# Side-chain edits in a minibinder against MecI

The target is the methicillin resistance regulatory protein MecI.

Target sequence: MKLSKTEEQLMQHLWKLEKAFMKDILEQYDEPKPATTTIATLLKRMNDKGYISYATFGKSREYFPLIKKADYFSKHLNGLIKNFFNDSASQFASFFTKETNLTDAELQELKKVIDQQLKDNNK

Starting binder sequence: SKIEEKVRRLIRLFKKLIRALIKYAKEQRKKGGGISEEDIEMLESLIEYVKSEEFKEYLKELIEAQ

Computed backbone of the complex, before any changes:
Amino acid sequence: MKLSKTEEQLMQHLWKLEKAFMKDILEQYDEPKPATTTIATLLKRMNDKGYISYATFGKSREYFPLIKKADYFSKHLNGLIKNFFNDSASQFASFFTKETNLTDAELQELKKVIDQQLKDNNK
Amino acid sequence: SKIEEKVRRLIRLFKKLIRALIKYAKEQRKKGGGISEEDIEMLESLIEYVKSEEFKEYLKELIEAQ
Repeated sequence: MKLSKTEEQLMQHLWKLEKAFMKDILEQYDEPKPATTTIATLLKRMNDKGYISYATFGKSREYFPLIKKADYFSKHLNGLIKNFFNDSASQFASFFTKETNLTDAELQELKKVIDQQLKDNNK
Repeated sequence: SKIEEKVRRLIRLFKKLIRALIKYAKEQRKKGGGISEEDIEMLESLIEYVKSEEFKEYLKELIEAQ
């Protein structure tokens, strides 16, 4: 699962706010602000995809993320690390070794952190 | 402190890894490789995440639980 650029921007606002009405979300954007209808369409799409939900208060909806920020980024960071450690393509590994000078011990440290974060996040 | 030193070191290592991957991805795109702009955008978001207070706090908790 991967957020589009516009989805990630909105989700960053929701992660910061934790829960928010449409007007609160719009206030987070810099000028010029997106049209209300653009944000409403995006919220509907993100809700349909299961990224967010809402509670109804009268005629207003209070939105909140269903995906935690740490869960989202740790999953993608883990995918990145796994590809590096499990990828047998010598071209990629050769480039990385040349660019970083990270030792095997340092790479194993990073792998341990990410493996633990995935366990802590429960997927 | 000892915990804070470990946290700063781990963040530095993550930044090194992700920056190298960004450089690799950009070079592969110049050669007409199959690496998408979306992949590069994710790497850029990840560099910002490992710099974030949320990740720093997670690392502190992880180290303290050991």

All structures here are computed models of target and binder, and every binding outcome is a prediction from them rather than a measurement.

## The polar edges

In trial 1, introducing Arg9 to Ile and Glu54 to Asp into the starting binder improves predicted binding. In binder helix 1, Arg9 forms salt bridges with target Glu106 and Glu109, whereas Ile9 packs against both and against target Ala105. In helix 3, the shorter Asp54 keeps the salt bridge to target Lys69. The ion pairs at position 9 thus appear dispensable, although neither edit can be credited alone. This variant becomes the reference, the design against which edits are compared until it is surpassed.

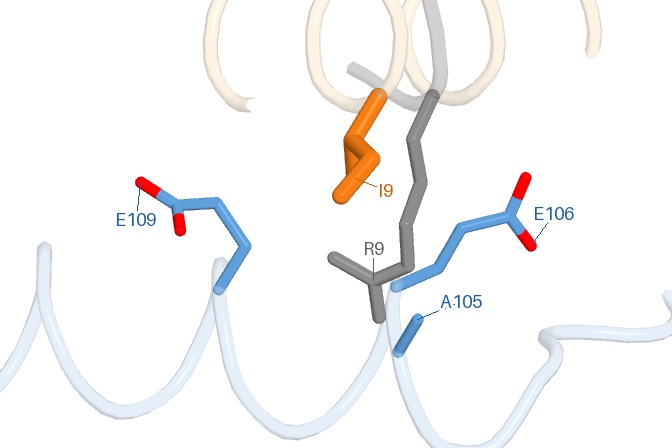
Arg9 to Ile beside target Ala105, Glu106 and Glu109, with the old side chain gray, the new one orange and target residues blue. Throughout, dashed lines are the polar contacts of just the one model drawn; the discussion ignores those that don't recur across predictions.

With Ala25 to Val, Asp39 to Glu and Asp54 to Asn applied in trial 2, binding is presumably much reduced. In the reference, Ala25 touches target Phe84, Asp39 lies against target Leu80, and Asp54 pairs with target Lys69. The variant cannot be placed reliably on the target, so its contacts are unknown. Crowding at the first two sites and loss of charge at the third are both possible causes.

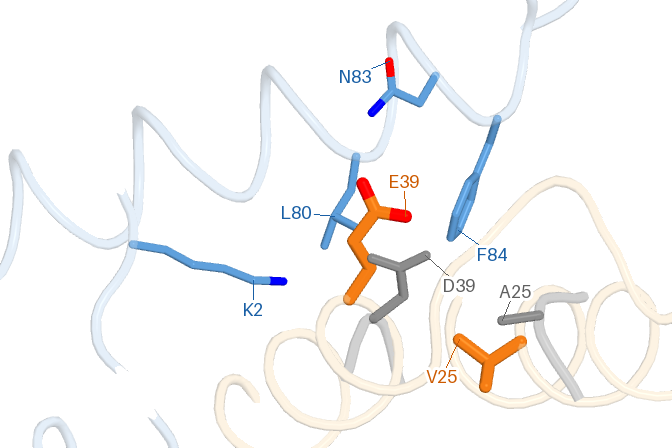
Asp39 to Glu and Ala25 to Val, overlaid on the reference pose, near target Lys2, Leu80, Asn83 and Phe84.

For trial 3, Ser45 to Arg, the binding outlook is likely neutral. In binder helix 2, Ser45 hydrogen-bonds to target Glu8 and touches target Phe73. Arg45 makes a salt bridge with Glu8 but leaves Phe73, and binder Glu41 stops packing on target Lys5. These gains and losses may cancel, and the reference keeps Ser45.

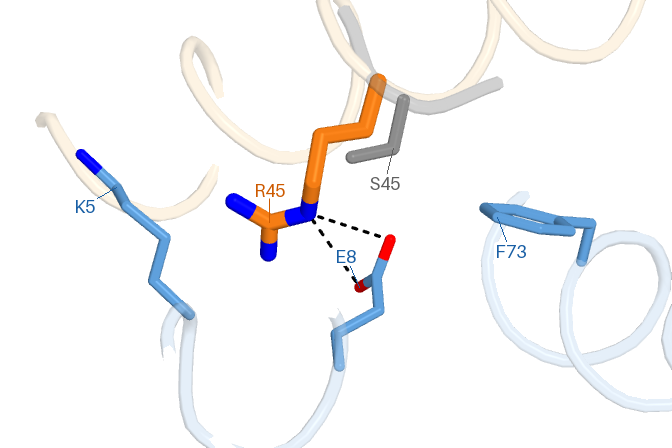
Ser45 to Arg with target Lys5, Glu8 and Phe73.

## The central hydrophobic surface

When introduced in trial 4, Ile35 to Phe and Leu43 to Glu severely impair predicted binding. Ile35, in a binder loop, and Leu43, in helix 2, both pack on target Phe84. Phe35 finds no stable partner, Glu43 retains only target Leu80, and the binder shifts, drawing its Leu21 off Phe84 as well. Uncovering this ring and placing a carboxylate on a nonpolar surface probably both carry a cost.

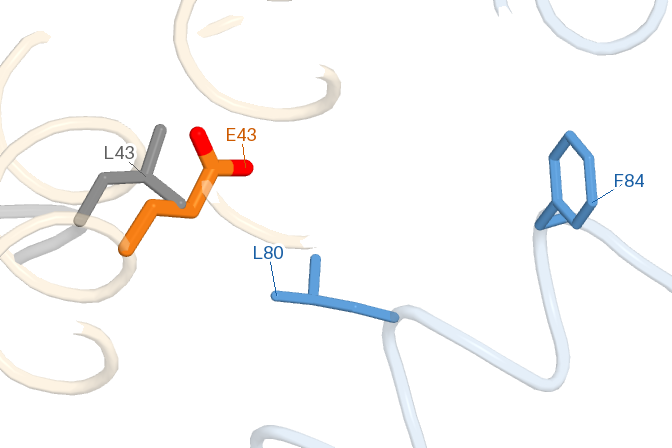
Leu43 to Glu with target Leu80 and Phe84.

Trial 5 applies Tyr24 to Phe, Leu46 to Phe and Tyr49 to Phe, and binding is presumably far weaker. Phe24 still meets target Phe84 and Phe95, and Phe49 still meets target Lys69, Ala70 and Phe73. Phe46 adds target His76 to the leucine's partners, Phe73 and Leu77, while binder Met42 loses target Tyr72 and Phe73. The larger ring at 46 may displace its neighbor, but these modest changes do not fully explain so large a loss.

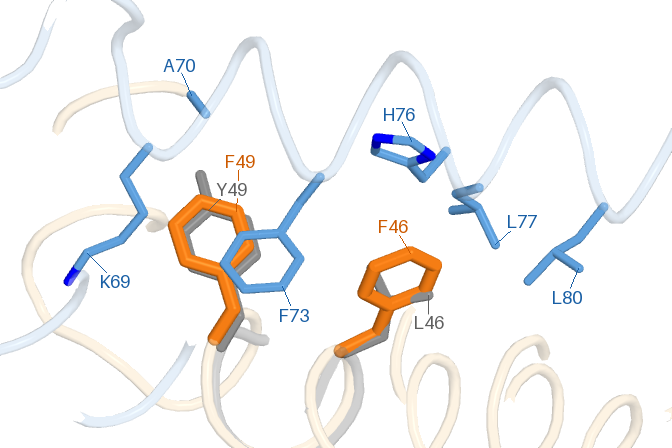
Tyr49 to Phe and Leu46 to Phe with target Lys69, Ala70, Phe73, His76 and Leu77.

The binding outlook for trial 6, Leu13 to Val with Asp54 to Trp, is strongly negative. In the reference, Leu13 of helix 1 rests on target Leu102 and Glu106, and Asp54 pairs with target Lys69. No dependable arrangement emerges for the variant. Valine may be too short to fill the leucine's place, and tryptophan cannot form the salt bridge, so either could be responsible.

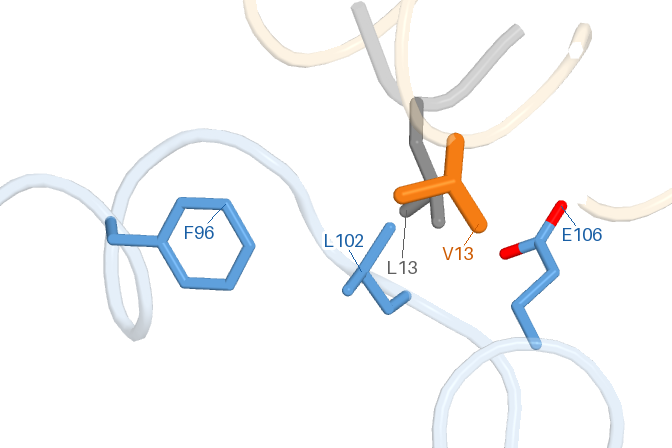
Leu13 to Val with target Phe96, Leu102 and Glu106.

Introduced alone in trial 7, Ala20 to Met greatly impairs predicted binding. Ala20, in helix 1, sits against target Phe95. Met20 also reaches target Phe96 and Glu99, but the binder moves: its Leu21 loses target Phe85 and Phe95, and its Lys16 loses target Thr100. A small side chain here seems to let the helix lie close, so the methionine gains contacts at its neighbors' expense.

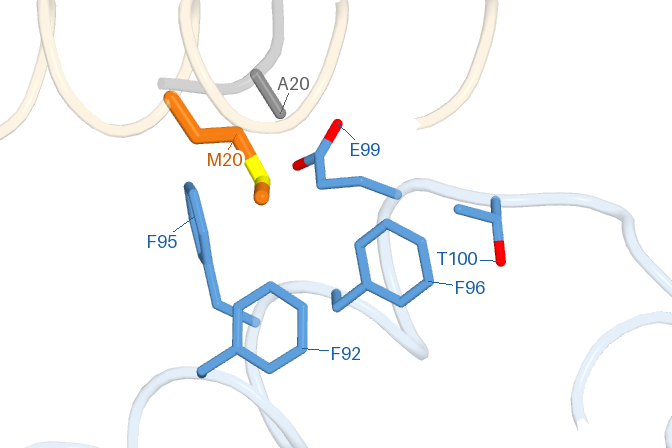
Ala20 to Met with target Phe95, Phe96, Glu99 and Thr100.

With Leu17 to Lys and Ser45 to Ala in trial 8, binding is expected to fall sharply. Leu17 of helix 1 packs on target Phe92 and Phe96, and Ser45 hydrogen-bonds to target Glu8. The variant's position on the target is uncertain. Burying a charge among aromatic rings is the more plausible cause, although alanine also removes the hydroxyl needed for the hydrogen bond.

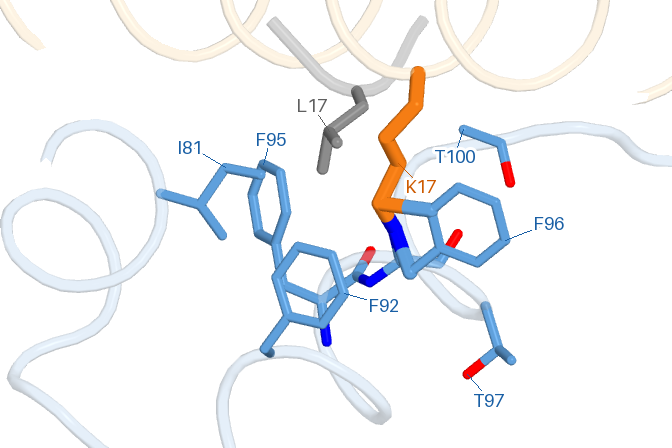
Leu17 to Lys with target Ile81, Phe92, Phe95 and Phe96.

Trial 9, Leu46 to Ile, has a likely positive binding outlook. Both isomers pack on target Phe73 and Leu77. Elsewhere, binder Leu21 gains target Ile81, while binder Glu41 loses its packing and salt bridge with target Lys5. Branching nearer the backbone may seat the binder better on the hydrophobic surface, though the unchanged local partners leave this uncertain. The Ile46 variant becomes the reference.

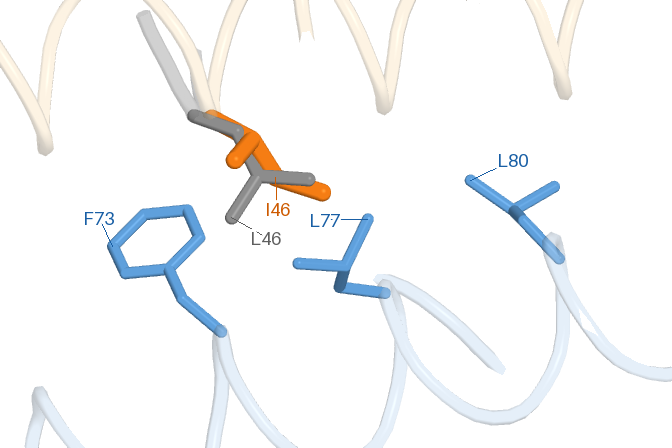
Leu46 to Ile with target Phe73, Leu77 and Leu80.

## The flanks of the binding face

When introduced in trial 10, Glu38 to Gln and Met42 to Gly impair predicted binding. Both lie in binder helix 2. Gln38 preserves the backbone hydrogen bond to target Lys2 but no longer packs on it. Met42 spans target Lys2, Tyr72, His76 and Leu80, whereas Gly42 only grazes the last two. The missing side chain probably leaves a gap, and glycine tends to destabilize helices, but the edits are not separated.

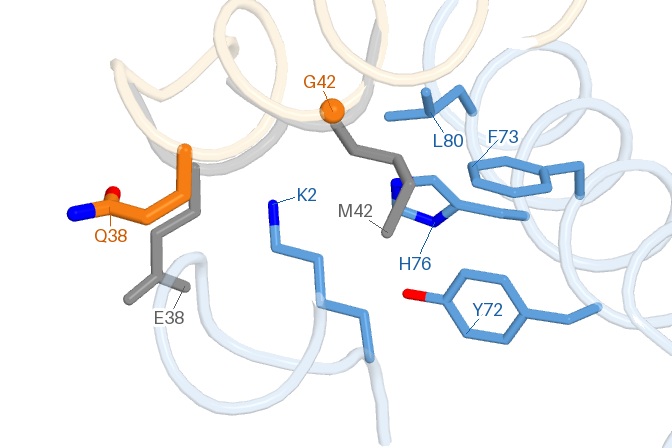
Met42 to Gly and Glu38 to Gln with target Lys2, Tyr72, His76 and Leu80.

With Lys16 to His and Glu38 to Gln in trial 11, binding is presumably reduced. Lys16, in helix 1, packs on target Thr100 and Glu106, forms a salt bridge with the latter, and hydrogen-bonds to the backbone of target Asn101. The shorter, mostly neutral histidine only brushes Thr100, and Gln38 scarcely reaches target Lys2. Losing the lysine's network is a plausible cause, but Gln38 also appears in trial 10 and may contribute to both declines.

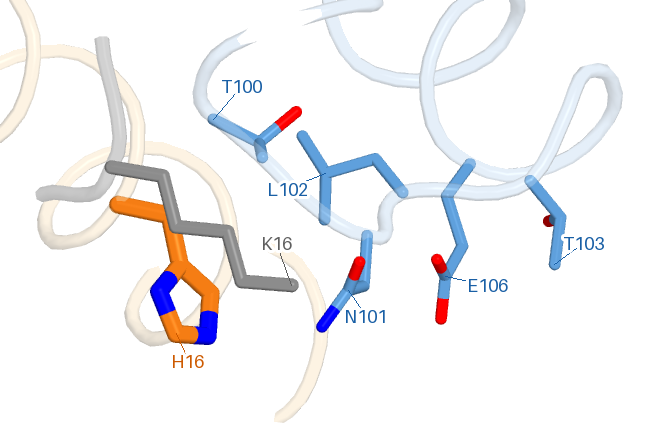
Lys16 to His with target Thr100, Asn101 and Glu106.

For Tyr58 to His in trial 12, the outlook is for essentially unchanged binding. Either ring in binder helix 3 packs on target Ala70, and binder Ala20 gains a contact with target Glu99. The smaller ring appears sufficient for this limited role, and the reference keeps Tyr58.

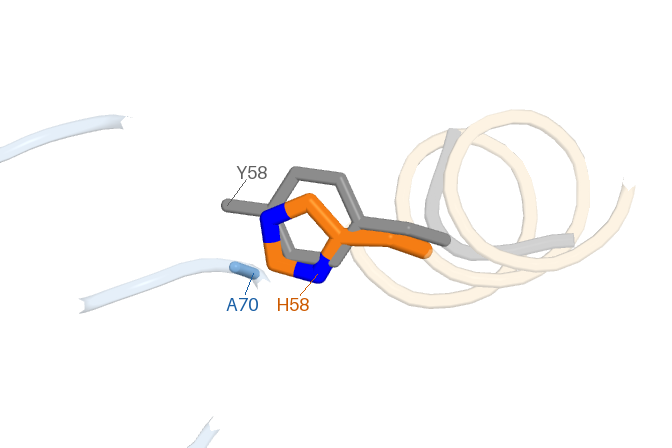
Tyr58 to His with target Ala70.

## The target's phenylalanines and their surroundings

Introduced together in trial 13, Ala20 to Thr, Leu43 to Thr and Ser45 to Arg greatly impair predicted binding. Thr20 still touches target Phe95, Thr43 keeps target Leu80 but loses Phe84, and Arg45 replaces the hydrogen bond to target Glu8 with a salt bridge. Binder Leu21 also loses target Ile81 and Phe95. Since Arg45 alone is neutral on an earlier reference, suspicion falls on the threonines, one bulkier than alanine and the other shorter and more polar than leucine.

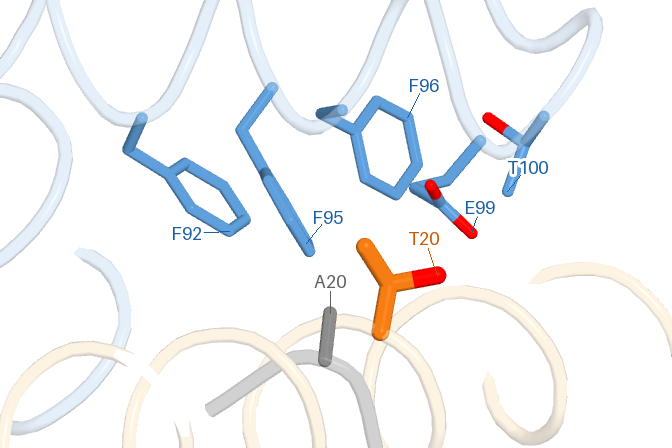
Ala20 to Thr with target Phe92, Phe95 and Phe96.

With Leu13 to Val, Tyr49 to Leu and Asp54 to Phe in trial 14, binding is presumably much reduced. In the reference, Leu13 touches target Glu106, Tyr49 covers target Lys69, Ala70 and Phe73, and Asp54 pairs with Lys69. The modeled complex is too uncertain to reveal new contacts. As in trials 2 and 6, this accompanies loss of the acid at position 54, which suggests a role for its salt bridge without isolating it.

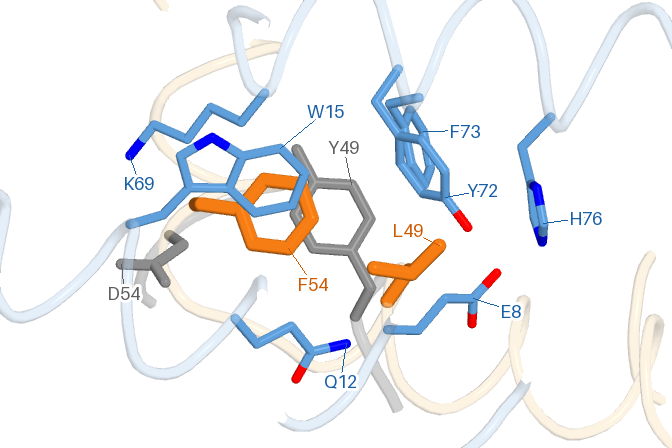
Tyr49 to Leu and Asp54 to Phe with target Lys69, Tyr72 and Phe73.

Trial 15 combines Leu21 to Val, Leu43 to Phe and Tyr58 to Val, and its binding outlook is strongly negative. Leu21, in helix 1, packs on target Ile81, Phe84, Phe85 and Phe95; Val21 keeps only Phe84 of these and meets target Leu80 and Phe92 instead. Phe43 retains target Leu80 and Phe84, while Val58 makes only glancing contact with target Ala70 and Gln117. The binder shifts, and its Ile9 leaves target Glu106 and Glu109. Redistributing bulk within the core may alter how the helices sit.

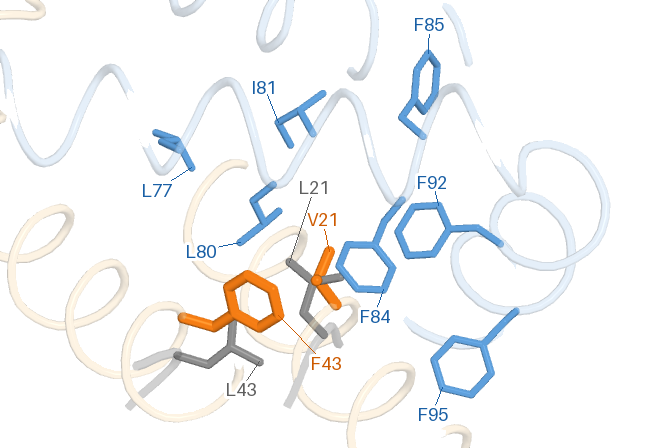
Leu21 to Val and Leu43 to Phe with target Leu80, Ile81, Phe84, Phe85, Phe92 and Phe95.

When introduced in trial 16, Lys6 to Arg, Leu13 to Ile and Leu62 to Lys improve predicted binding. In helix 1, Arg6 keeps the lysine's packing on target Glu109 and adds a salt bridge, despite approaching the like-charged target Lys112. Leu13 touches only target Glu106, whereas Ile13 also reaches target Phe96 and Leu110. Position 62, in helix 3, has no persistent target contact in either form. The helix 1 edits offer the clearest explanation, but none is tested alone, and all three are carried forward.

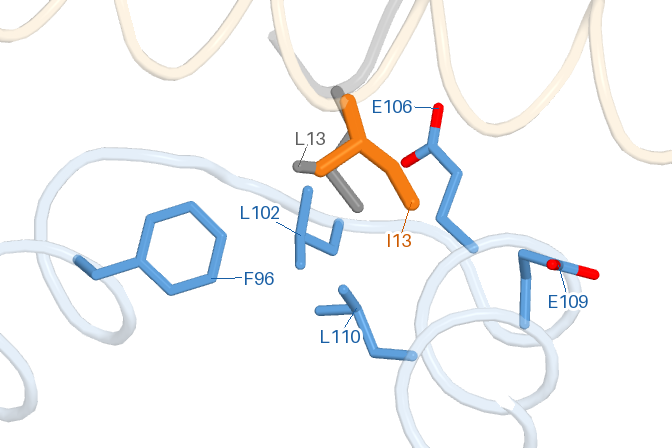
Leu13 to Ile with target Phe96, Glu106 and Leu110.

## What the predictions favor

The best design is the trial 16 variant, which differs from the start by Arg6, Ile9, Ile13, Ile46, Asp54 and Lys62. Its predicted binding is far better than that of the starting binder, and its interface is modeled with confidence.

Final binder sequence: SKIEERVRILIRIFKKLIRALIKYAKEQRKKGGGISEEDIEMLESIIEYVKSEDFKEYLKEKIEAQ

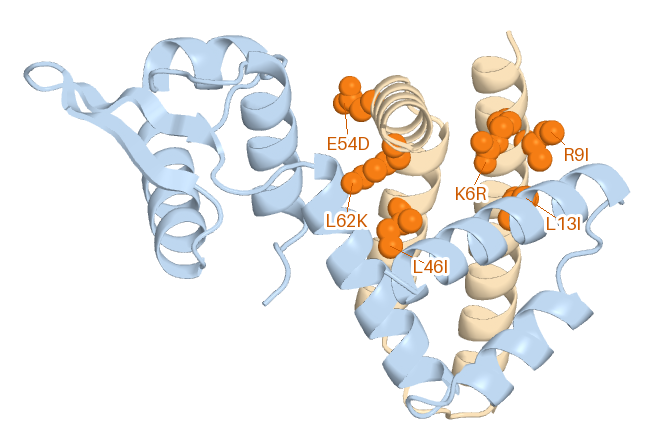
The final complex, with the target pale blue, the binder pale orange and side chains that differ from the start as orange spheres.

The predictions favor close-fitting aliphatic side chains over the target's aromatic surface. Binder Ile13 and Leu17 cover target Phe96, Leu21, Ile35 and Leu43 surround target Phe84, and Met42 and Ile46 meet target Phe73, with Tyr24 and Tyr49 adding aromatic packing. The single-edit evidence is clearest for isoleucine over leucine at 46 and for alanine over the bulkier methionine at 20.

At the edges, the favored design matches charges: binder Arg6 with target Glu109, Lys16 with target Glu106, and Asp54 with target Lys69. Extra salt bridges are not automatically useful, since binder position 9 does without them and position 45 gains nothing from one. Position 58 tolerates a smaller ring.

On the weaker evidence of combined edits, the predictions disfavor charged or polar residues at binder positions 17 and 43, shortened side chains at 13, 21 and 42, larger rings at 35, 43 and 46, and removal of the charges at 16, 38 and 54.